# Designing a minibinder against a Methylococcales fibronectin type III domain-containing protein

The target is a fibronectin type III domain-containing protein from Methylococcales.

Target sequence: MQAKLLLTFDRLNEADFQTKAGTIISSLTDNTNFPEPWLPQLPTLAKISAAYDTYLEAYHAGLSGDNSKIALRNNARAVLTDYLKKIAPYLEIVAQDNAIILTSSGYNLRSDSAHSSSTDPLPAPSNMQVTHGIKKGSLNIRATPLQGAGSYELQTTQLDPSIEGNWEHQLTSLNSTHIVLEGLIPTKIYWLRLRGISRLGAGVWTEPVSIIID

Starting binder sequence: MNKLLSDESFMKMMAEFGETRRMFKDDPEFQKLLVEALQKMAEHPEEQEFLFELLKKEVAKRQ

Predicted starting complex, target first:
């Protein structure tokens, strides 16, 4: 699953548009996930901020109801909207499908549903460790908890781990820190992999780890 | 000397980057290459056309 930004700015009322655009500019300011310089064809953050200021000035002038001032507001909003849409593909690629990095931009994430929620996969759990369990044929598995995971899936194989079809589901755990797998065959070599699962989907697998079962 | 892509060509390049990202979603080394190419294009804007053509050749090798 690849992360995408929600770009439906045109449907927001003026207040929601002001809040969203302001949040994006604030979130991108000094954001080390998206350092400038960006591609030269993209507006700079300074240019986007200036367009936001121009829009706010035109918005306030249009509160009188003057049709020409409202038209200027609409044009300024369109300019700012175009800038926010133009940078979005760049932000999506630089974030490398990391939803945490991408949401740091202040944009909402797009979803396939009407709720507009993100479908980004979780990253692979880090620091996966496999040790022998107390019982014969058992393993203890632990990894650093993933933000946003509701559960974790553990798979094993005794066969070539590079072949996706060889992997067998073993269990789903609510935590990543105290996973116990039992019933493995002593003396055999097992490969293990772990991924987090959220309500938005299954995440990236860890690199396989091998162990000889006691 | 100016190798900076026109606005039309730039939009096509960004669309192709998005499609390439989707096409190779399960290849993390290639995903890093995409990001590196964008970073090099930002640092060396005069080389955008060259880097884009190089990336297209790398895509073709993997298809």
């Amino acid at each position: 699953m690849q992360a995408k930004l929600l770009l439906t700015f045109d449907r927001l009322n003026e207040a929601d548009f002001q809040t969203k655009a302001g949040t994006i500019i604030s979130s991108l300011t000094d954001n080390t996930n998206f350092p400038e310089p960006w591609l030269p064809q993209l507006p700079t953050l300074a240019k986007i901020s200036a367009a936001y200021d121009t829009y706010l000035e035109a918005y306030h002038a249009g509160l009188s109801g003057d049709n020409s001032k409202i038209a200027l507001r609409n044009n300024a909003r369109a300019v700012l909207t175009d800038y926010l849409k133009k940078i979005a593909p760049y932000l999506e690629i630089v974030a490398q499908d990391n939803a945490i990095i991408l949401t740091s931009s202040g944009y909402n994430l797009r979803s396939d549903s009407a709720h507009s929620s993100s479908t980004d996969p979780l990253p692979a759990p880090s620091n996966m460790q496999v040790t022998h369990g107390i019982k014969k044929g058992s393993l203890n598995i632990r990894a650093t908890p993933l933000q946003g995971a509701g559960s974790y899936e553990l798979q094993t194989t005794q066969l070539d781990p590079s072949i996706e079809g060889n992997w067998e589901h073993q269990l789903t755990s609510l935590n990543s820190t105290h996973i116990v797998l039992e019933g493995l065959i002593p003396t055999k070599i097992y490969w293990l992999r772990l991924r987090g699962i959220s309500r938005l989907g299954a995440g990236v697998w860890t690199e396989p780890v091998s162990i000889i079962i006691d | 000397m100016n190798k900076l892509l026109s606005d039309e060509s730039f939009m096509k390049m960004m669309a192709e980057f998005g499609e390439t990202r989707r096409m190779f979603k399960d290849d993390p080394e290639f995903q890093k290459l995409l990001v590196e190419a964008l970073q090099k294009m930002a640092e060396h804007p005069e080389e955008q056309e060259f880097l884009f053509e190089l990336l297209k050749k790398e895509v073709a090798k993997r298809q």

All structures and binding effects here are model predictions, not experimental findings.

## 1. G18R

Q: Binder G18, in helix 1, only grazes target I93. If we swap in G18R, does the binder hold onto the target any differently?

A: Not really; predicted binding is about the same, and the starting sequence remains the working design. The arginine reaches target P89 but also nears the positive target K4, so contact and repulsion may cancel.

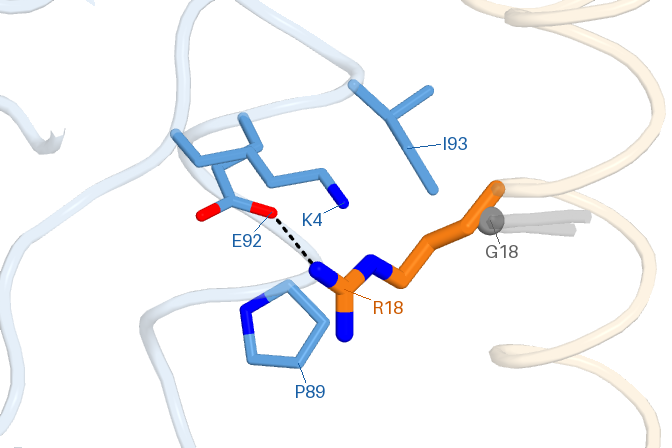
G18R beside target K4, P89, E92 and I93, with the old side chain gray, the new one orange and target residues blue. Here and below, any dashes link polar atoms that lie close in one sampled model; only those that persist from model to model count as bonds in the text.

## 2. M14F and L34R

Q: Binder M14 (helix 1) rests against target P89 and Y90, while L34 (helix 2) has no consistent partner on the target. Consider M14F with L34R. Does the pair raise, lower or preserve binding?

A: It lowers predicted binding, and the model cannot place the binder reliably. A rigid ring may fit less well than flexible methionine, or the new charge may disturb the binder's hydrophobic packing.

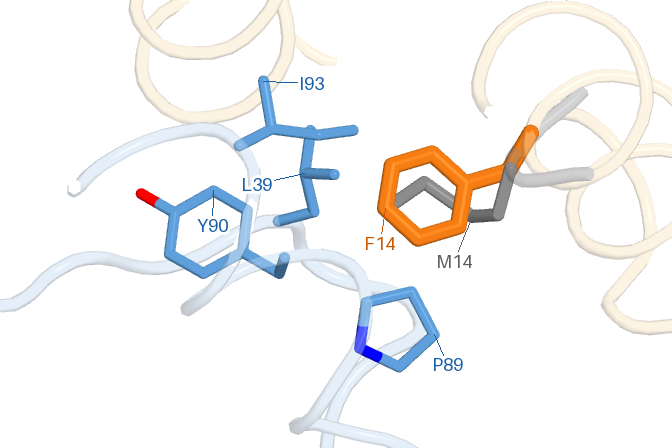
M14F laid onto the earlier pose, near target L39, P89, Y90 and I93.

## 3. F10E, M14D and R21Y

Q: In binder helix 1, F10 contacts target L39, Q41 and L42, and M14 contacts target P89 and Y90. Binder R21 touches target Q2, E92 and I93, with a backbone hydrogen bond to Q2 and a salt bridge to D97. Is F10E with M14D and R21Y likely to gain or lose affinity?

A: It is predicted to lose affinity, and its placement is uncertain. Acids probably suit the largely nonpolar patch poorly, and tyrosine cannot form a salt bridge.

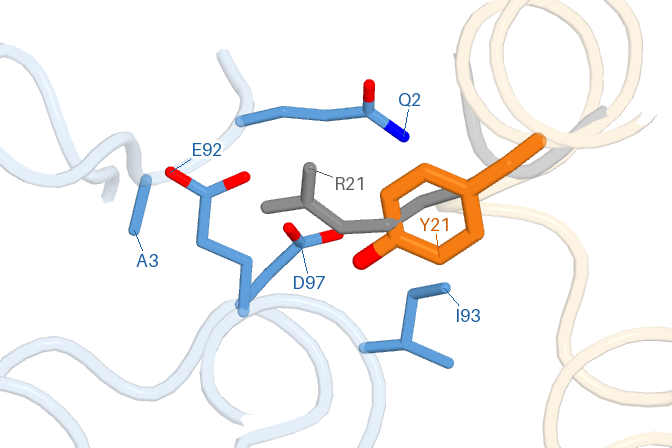
R21Y laid onto the earlier pose, near target Q2, E92, I93 and D97.

## 4. Q31E and P45Y

Q: Binder Q31 (helix 2) brushes target Q2 and Q96, and the binder's loop residue P45 lies against target P40. Which direction does affinity move with Q31E and P45Y?

A: Downward, by prediction, with no dependable binding mode. Glutamate may be repelled by nearby target D97, or the loop may need proline's rigidity.

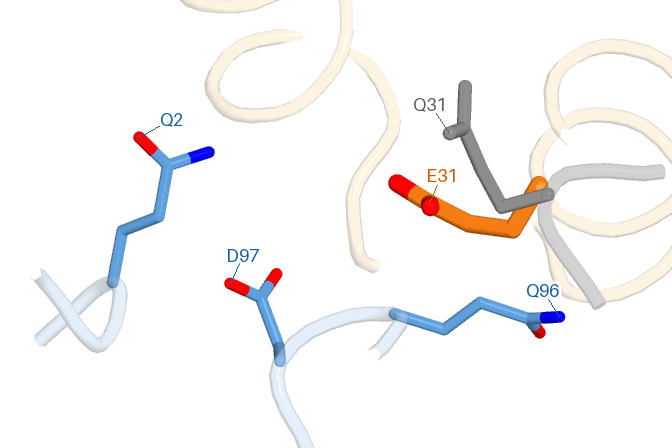
Q31E with target Q2, Q96 and D97.

## 5. F10M, L38A and Q48R

Q: Binder F10 covers target L39, Q41 and L42. Binder L38 (helix 2) meets target Y90 and I93, and binder Q48 (helix 3) hydrogen-bonds to target Q41. Should F10M, L38A and Q48R go forward?

A: No; they undermine predicted binding and leave the docking unresolved. Trimming the hydrophobic side chains could leave gaps, and arginine may not reproduce the hydrogen bond.

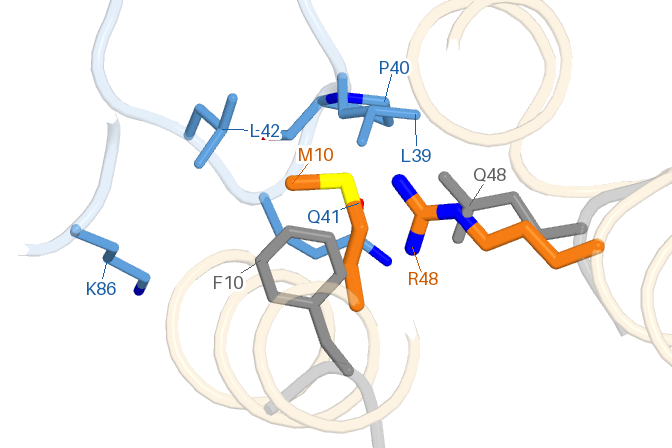
F10M and Q48R laid onto the earlier pose, near target L39, P40, Q41, L42 and K86.

## 6. L4M

Q: Binder L4, in the N-terminal loop, touches target P40 and Q41. Suppose L4M were introduced. What would happen to binding?

A: It is predicted to improve, and L4M joins the working design. Methionine keeps the contact with target P40, and binder L34 now reaches target I93. A flexible side chain may let the binder settle better, though the local contacts offer no clear explanation.

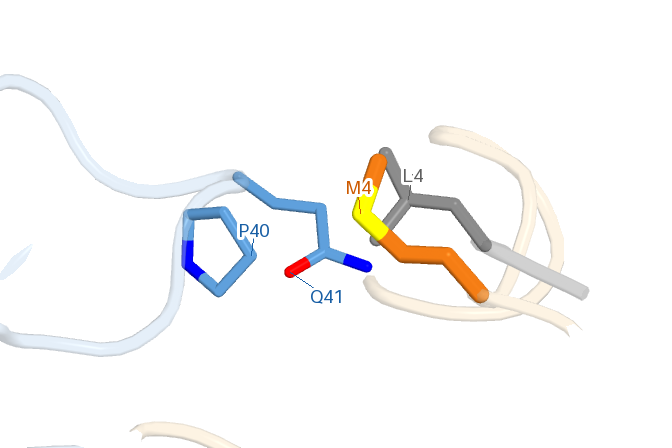
L4M with target P40 and Q41.

## 7. H44G

Q: Binder H44, in the loop between helices 2 and 3, makes no lasting contact with the target. Does H44G change the binder's hold?

A: Yes, the predicted hold is far weaker, and the binder's position becomes unclear. No lost contact accounts for this; glycine may loosen a loop that keeps the helices aligned.

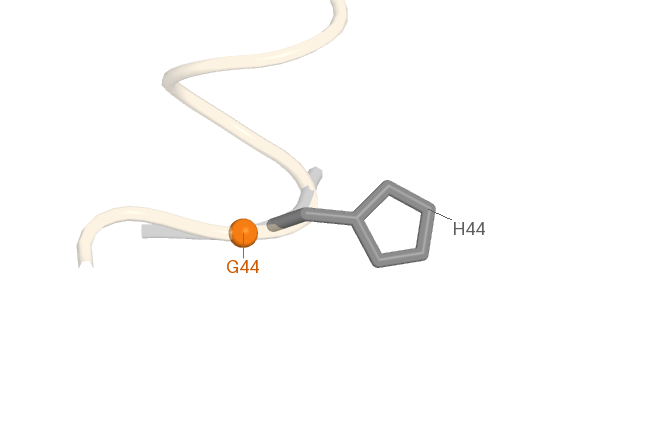
H44G, with no target residue close enough to be drawn.

## 8. F10Y, R21E and R22W

Q: Binder F10 sits on target L39, Q41 and L42. Binder R21 touches target Q2 and I93 and forms salt bridges with E92 and D97, while its neighbor R22 touches target Q2 near the like-charged K4. Do F10Y, R21E and R22W raise, lower or preserve binding?

A: They lower predicted binding sharply, and no trustworthy complex emerges. A glutamate facing target acids is a plausible cause, though either aromatic mutation could contribute.

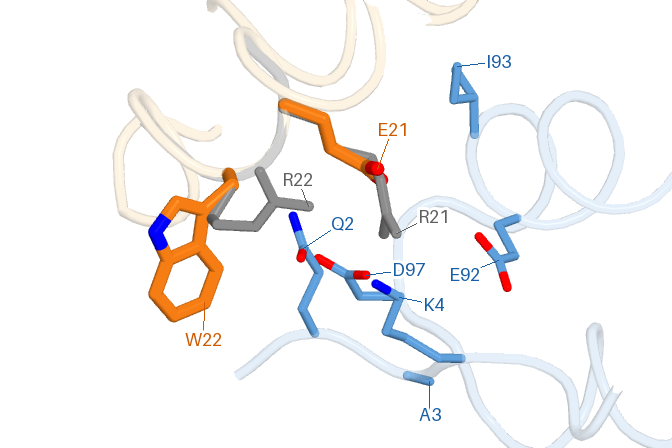
R21E and R22W laid onto the earlier pose, near target Q2, K4, E92 and D97.

## 9. K32R, V35A and K61R

Q: In binder helix 2, K32 skims target Q96, and V35 contacts target I93, V94 and Q96. Binder K61 (helix 3) has no regular target contact. Is K32R with V35A and K61R likely to gain or lose affinity?

A: A large gain is predicted, and all three enter the working design. Binder R32 leans on target Q96, A35 keeps valine's partners, and R61 stays uninvolved. Binder R21 gains a hydrogen bond to the backbone of target A3 but leaves I93. Alanine may allow a closer approach, though no mutation can be credited alone.

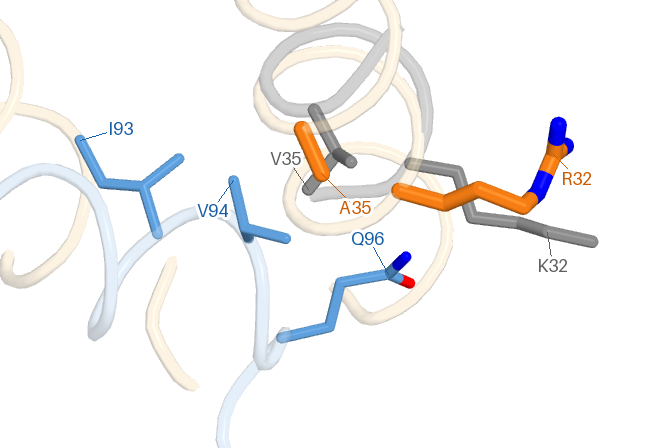
V35A and K32R with target I93, V94 and Q96.

## 10. L5I and D7F

Q: The binder's loop residue L5 makes a backbone hydrogen bond to target Q41, which binder D7 (helix 1) hardly reaches. Which way does affinity move with L5I and D7F?

A: Steeply downward in the prediction, with no settled pose. Isoleucine's branching may shift the backbone, or losing aspartate may destabilize the start of the helix.

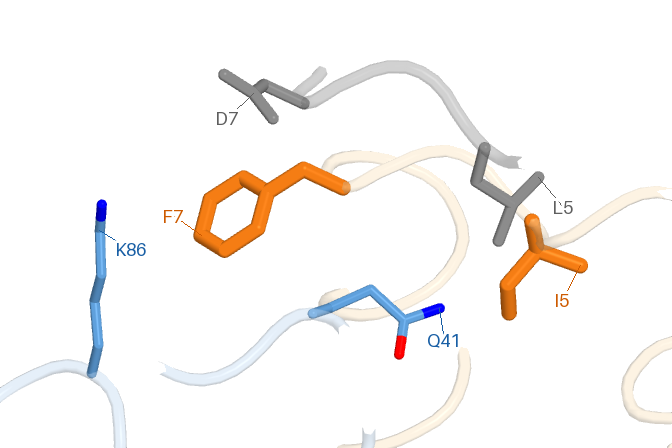
D7F and L5I with target Q41 and K86.

## 11. M4S and R21H

Q: Binder M4 touches target P40 and Q41. Binder R21 contacts target E92, hydrogen-bonds with target Q2 and A3, and pairs with D97. Should M4S and R21H go forward?

A: No; predicted binding is far weaker and the placement unreliable. Serine offers little nonpolar surface, and histidine, short and mostly neutral, probably cannot replace arginine.

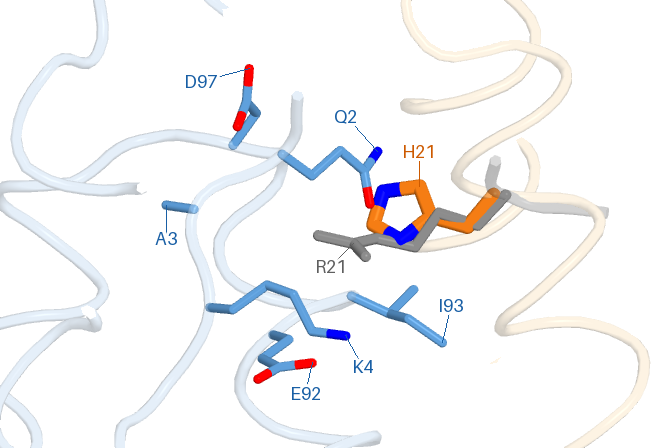
R21H with target Q2, A3, E92 and D97.

## 12. F10Y and R21P

Q: Binder F10 lies against target L39, Q41 and L42, and binder R21 links target Q2, A3, E92 and D97. What would F10Y with R21P do to binding?

A: It is expected to weaken greatly, and the model finds no convincing arrangement. Proline removes the charge and probably distorts helix 1, which obscures any effect of tyrosine's hydroxyl.

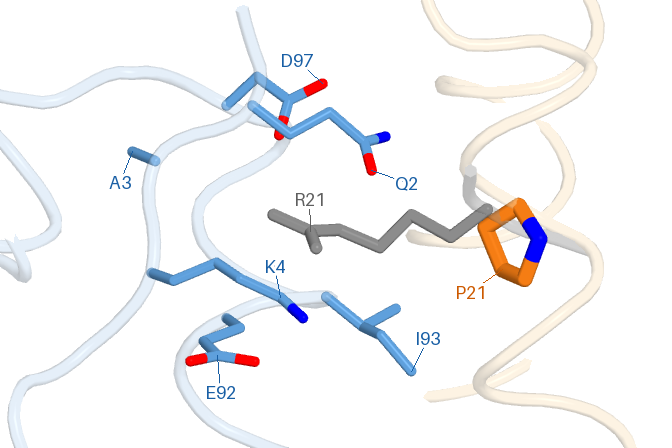
R21P laid onto the earlier pose, near target Q2, A3, E92 and D97.

## 13. R22E and F30M

Q: Binder R22 sits near the like-charged target K4, and binder F30 (helix 2) has no stable target contact. If we swap in R22E and F30M, does the hold change?

A: Yes, it is predicted to hold better, and both join the working design. Binder E22 just grazes target Q2, and M30 remains out of contact. Binder R21 regains its salt bridge with target E92, while L34 slips off target I93. Relief of charge repulsion is a likely reason, though F30M may contribute.

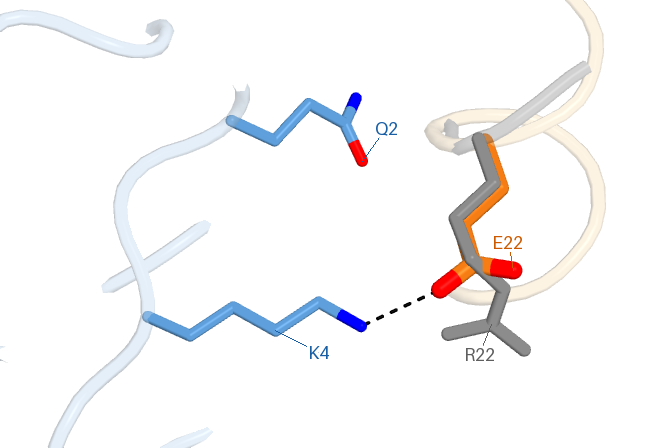
R22E with target Q2 and K4.

## 14. F17V and A42I

Q: Binder F17 (helix 1) touches target I93, and binder A42 (helix 2) touches target W38 and L39. Do F17V and A42I raise, lower or preserve binding?

A: They raise predicted binding, and the working design takes both. Valine still meets target I93, while isoleucine adds target P37 and Y90 to alanine's partners. Binder E22 now meets target K4 and L38 reaches target L39, although the contacts with target V94 from A35 and target P40 from P45 fade. Isoleucine may fill spare hydrophobic space, but its effect cannot be separated from valine's.

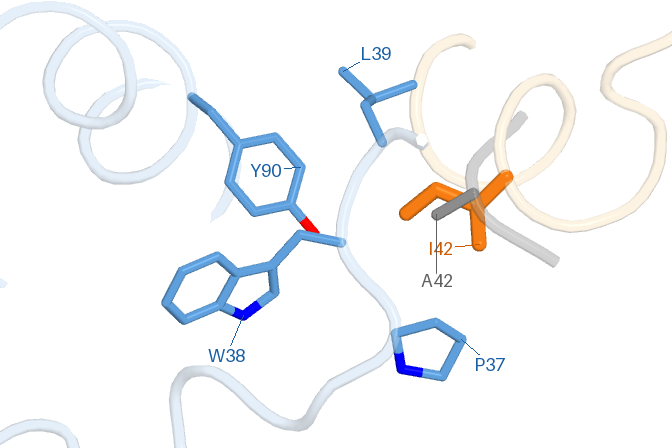
A42I with target P37, W38, L39 and Y90.

## 15. V17R, R21Q and E22L

Q: Binder V17 contacts target I93, binder R21 forms salt bridges with target E92 and D97, and binder E22 forms one with target K4. Is V17R with R21Q and E22L likely to gain or lose affinity?

A: A large loss is predicted, with no credible docking. The mutations remove those charge pairs and put a charge beside a hydrophobic residue; either could be responsible.

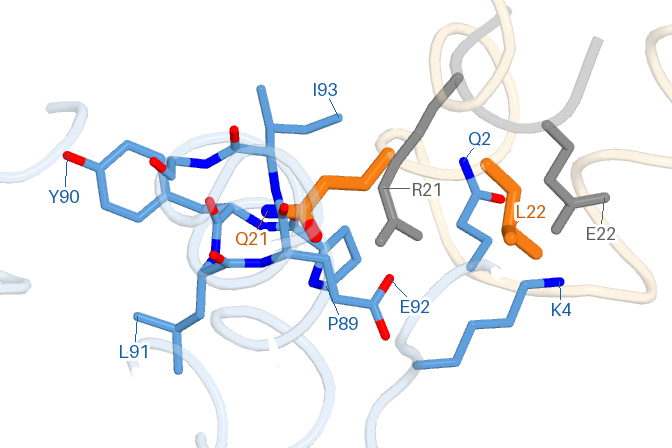
R21Q and E22L laid onto the earlier pose, near target Q2, K4, E92 and I93.

## 16. R21K

Q: Binder R21 touches target I93, hydrogen-bonds with target Q2 and A3, and pairs with E92 and D97. Which direction does affinity move with R21K?

A: Far downward, according to the model. Lysine hydrogen-bonds to target Q2 and still touches E92 and I93, but loses the salt bridges and the bond to A3. Positive charge alone appears insufficient: arginine's longer reach and forked tip probably let it engage these partners together.

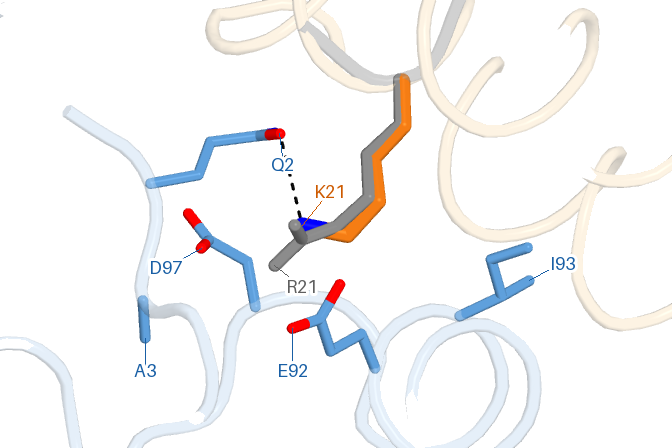
R21K with the old binder laid onto the new pose, near target Q2, A3, E92, I93 and D97.

## 17. R21Y and L34M

Q: Binder R21 ties together target Q2, A3, E92 and D97, and binder L34 now rests on target I93 again. Should R21Y and L34M go forward?

A: No; they badly undermine predicted binding. Tyrosine lies against target I93 and Q96 without arginine's polar bonds, and methionine loses touch with the target. Binder E22 also loses its salt bridge to target K4. New contacts from binder M14 and P45 apparently cannot compensate.

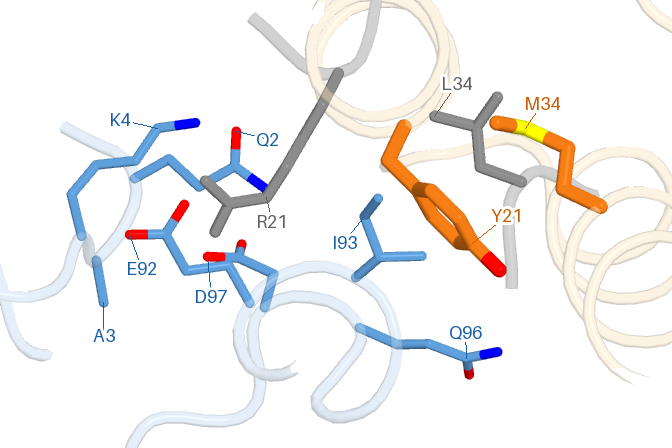
R21Y and L34M with target Q2, K4, E92, I93, Q96 and D97.

## 18. M14S and E22L

Q: Binder M14 contacts target P89 and Y90, and binder E22 pairs with target K4. Suppose M14S and E22L were introduced. What would happen to binding?

A: It is predicted to weaken severely, leaving the pose in doubt. Serine probably leaves the nonpolar patch uncovered, and leucine cannot pair with lysine.

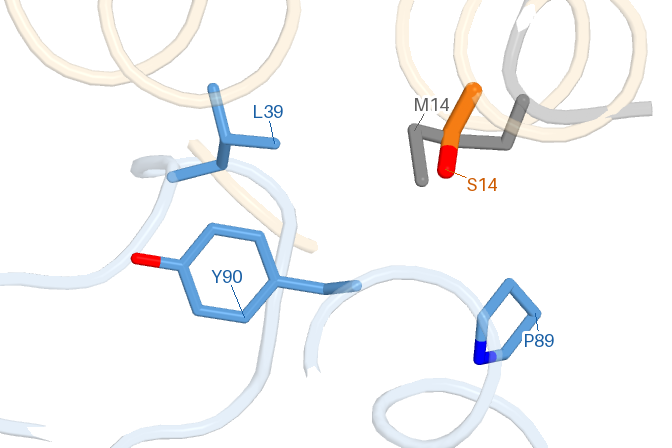
M14S laid onto the earlier pose, near target L39, P89 and Y90.

## What this target wants from a binder

Design 14 is the best overall, with a confidently modelled interface and far better predicted binding than the start. It carries L4M, F17V, R22E, F30M, K32R, V35A, A42I and K61R.

Final binder sequence: MNKMLSDESFMKMMAEVGETREMFKDDPEMQRLLAEALQKMIEHPEEQEFLFELLKKEVARRQ

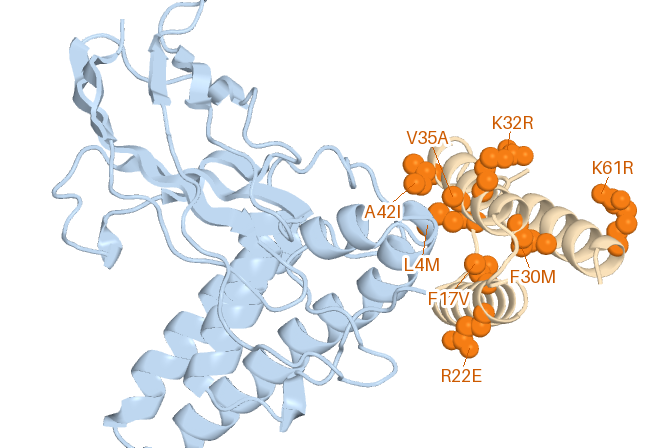
The final complex, with the target pale blue, the binder pale orange and side chains that differ from the start as orange spheres.

The predictions favor hydrophobic coverage of target P37, W38, L39, L42, P89, Y90 and I93, supplied by binder F10, M14, V17, L34, L38 and I42. A small alanine suits binder position 35, with arginine at 32, though these preferences, like most here, come from combined mutations. At one edge, methionine is favored over leucine at binder position 4, while binder Q48 and the L5 backbone hydrogen-bond to target Q41.

At the other edge, the clearest preference is arginine at binder position 21, engaging target Q2, A3, E92 and D97; even lysine falls far short. Beside it, glutamate at 22 complements target K4.

The predictions argue against replacing binder R21, putting polar or charged residues on the hydrophobic face, trimming binder F10 and L38 together, or placing glycine at binder position 44.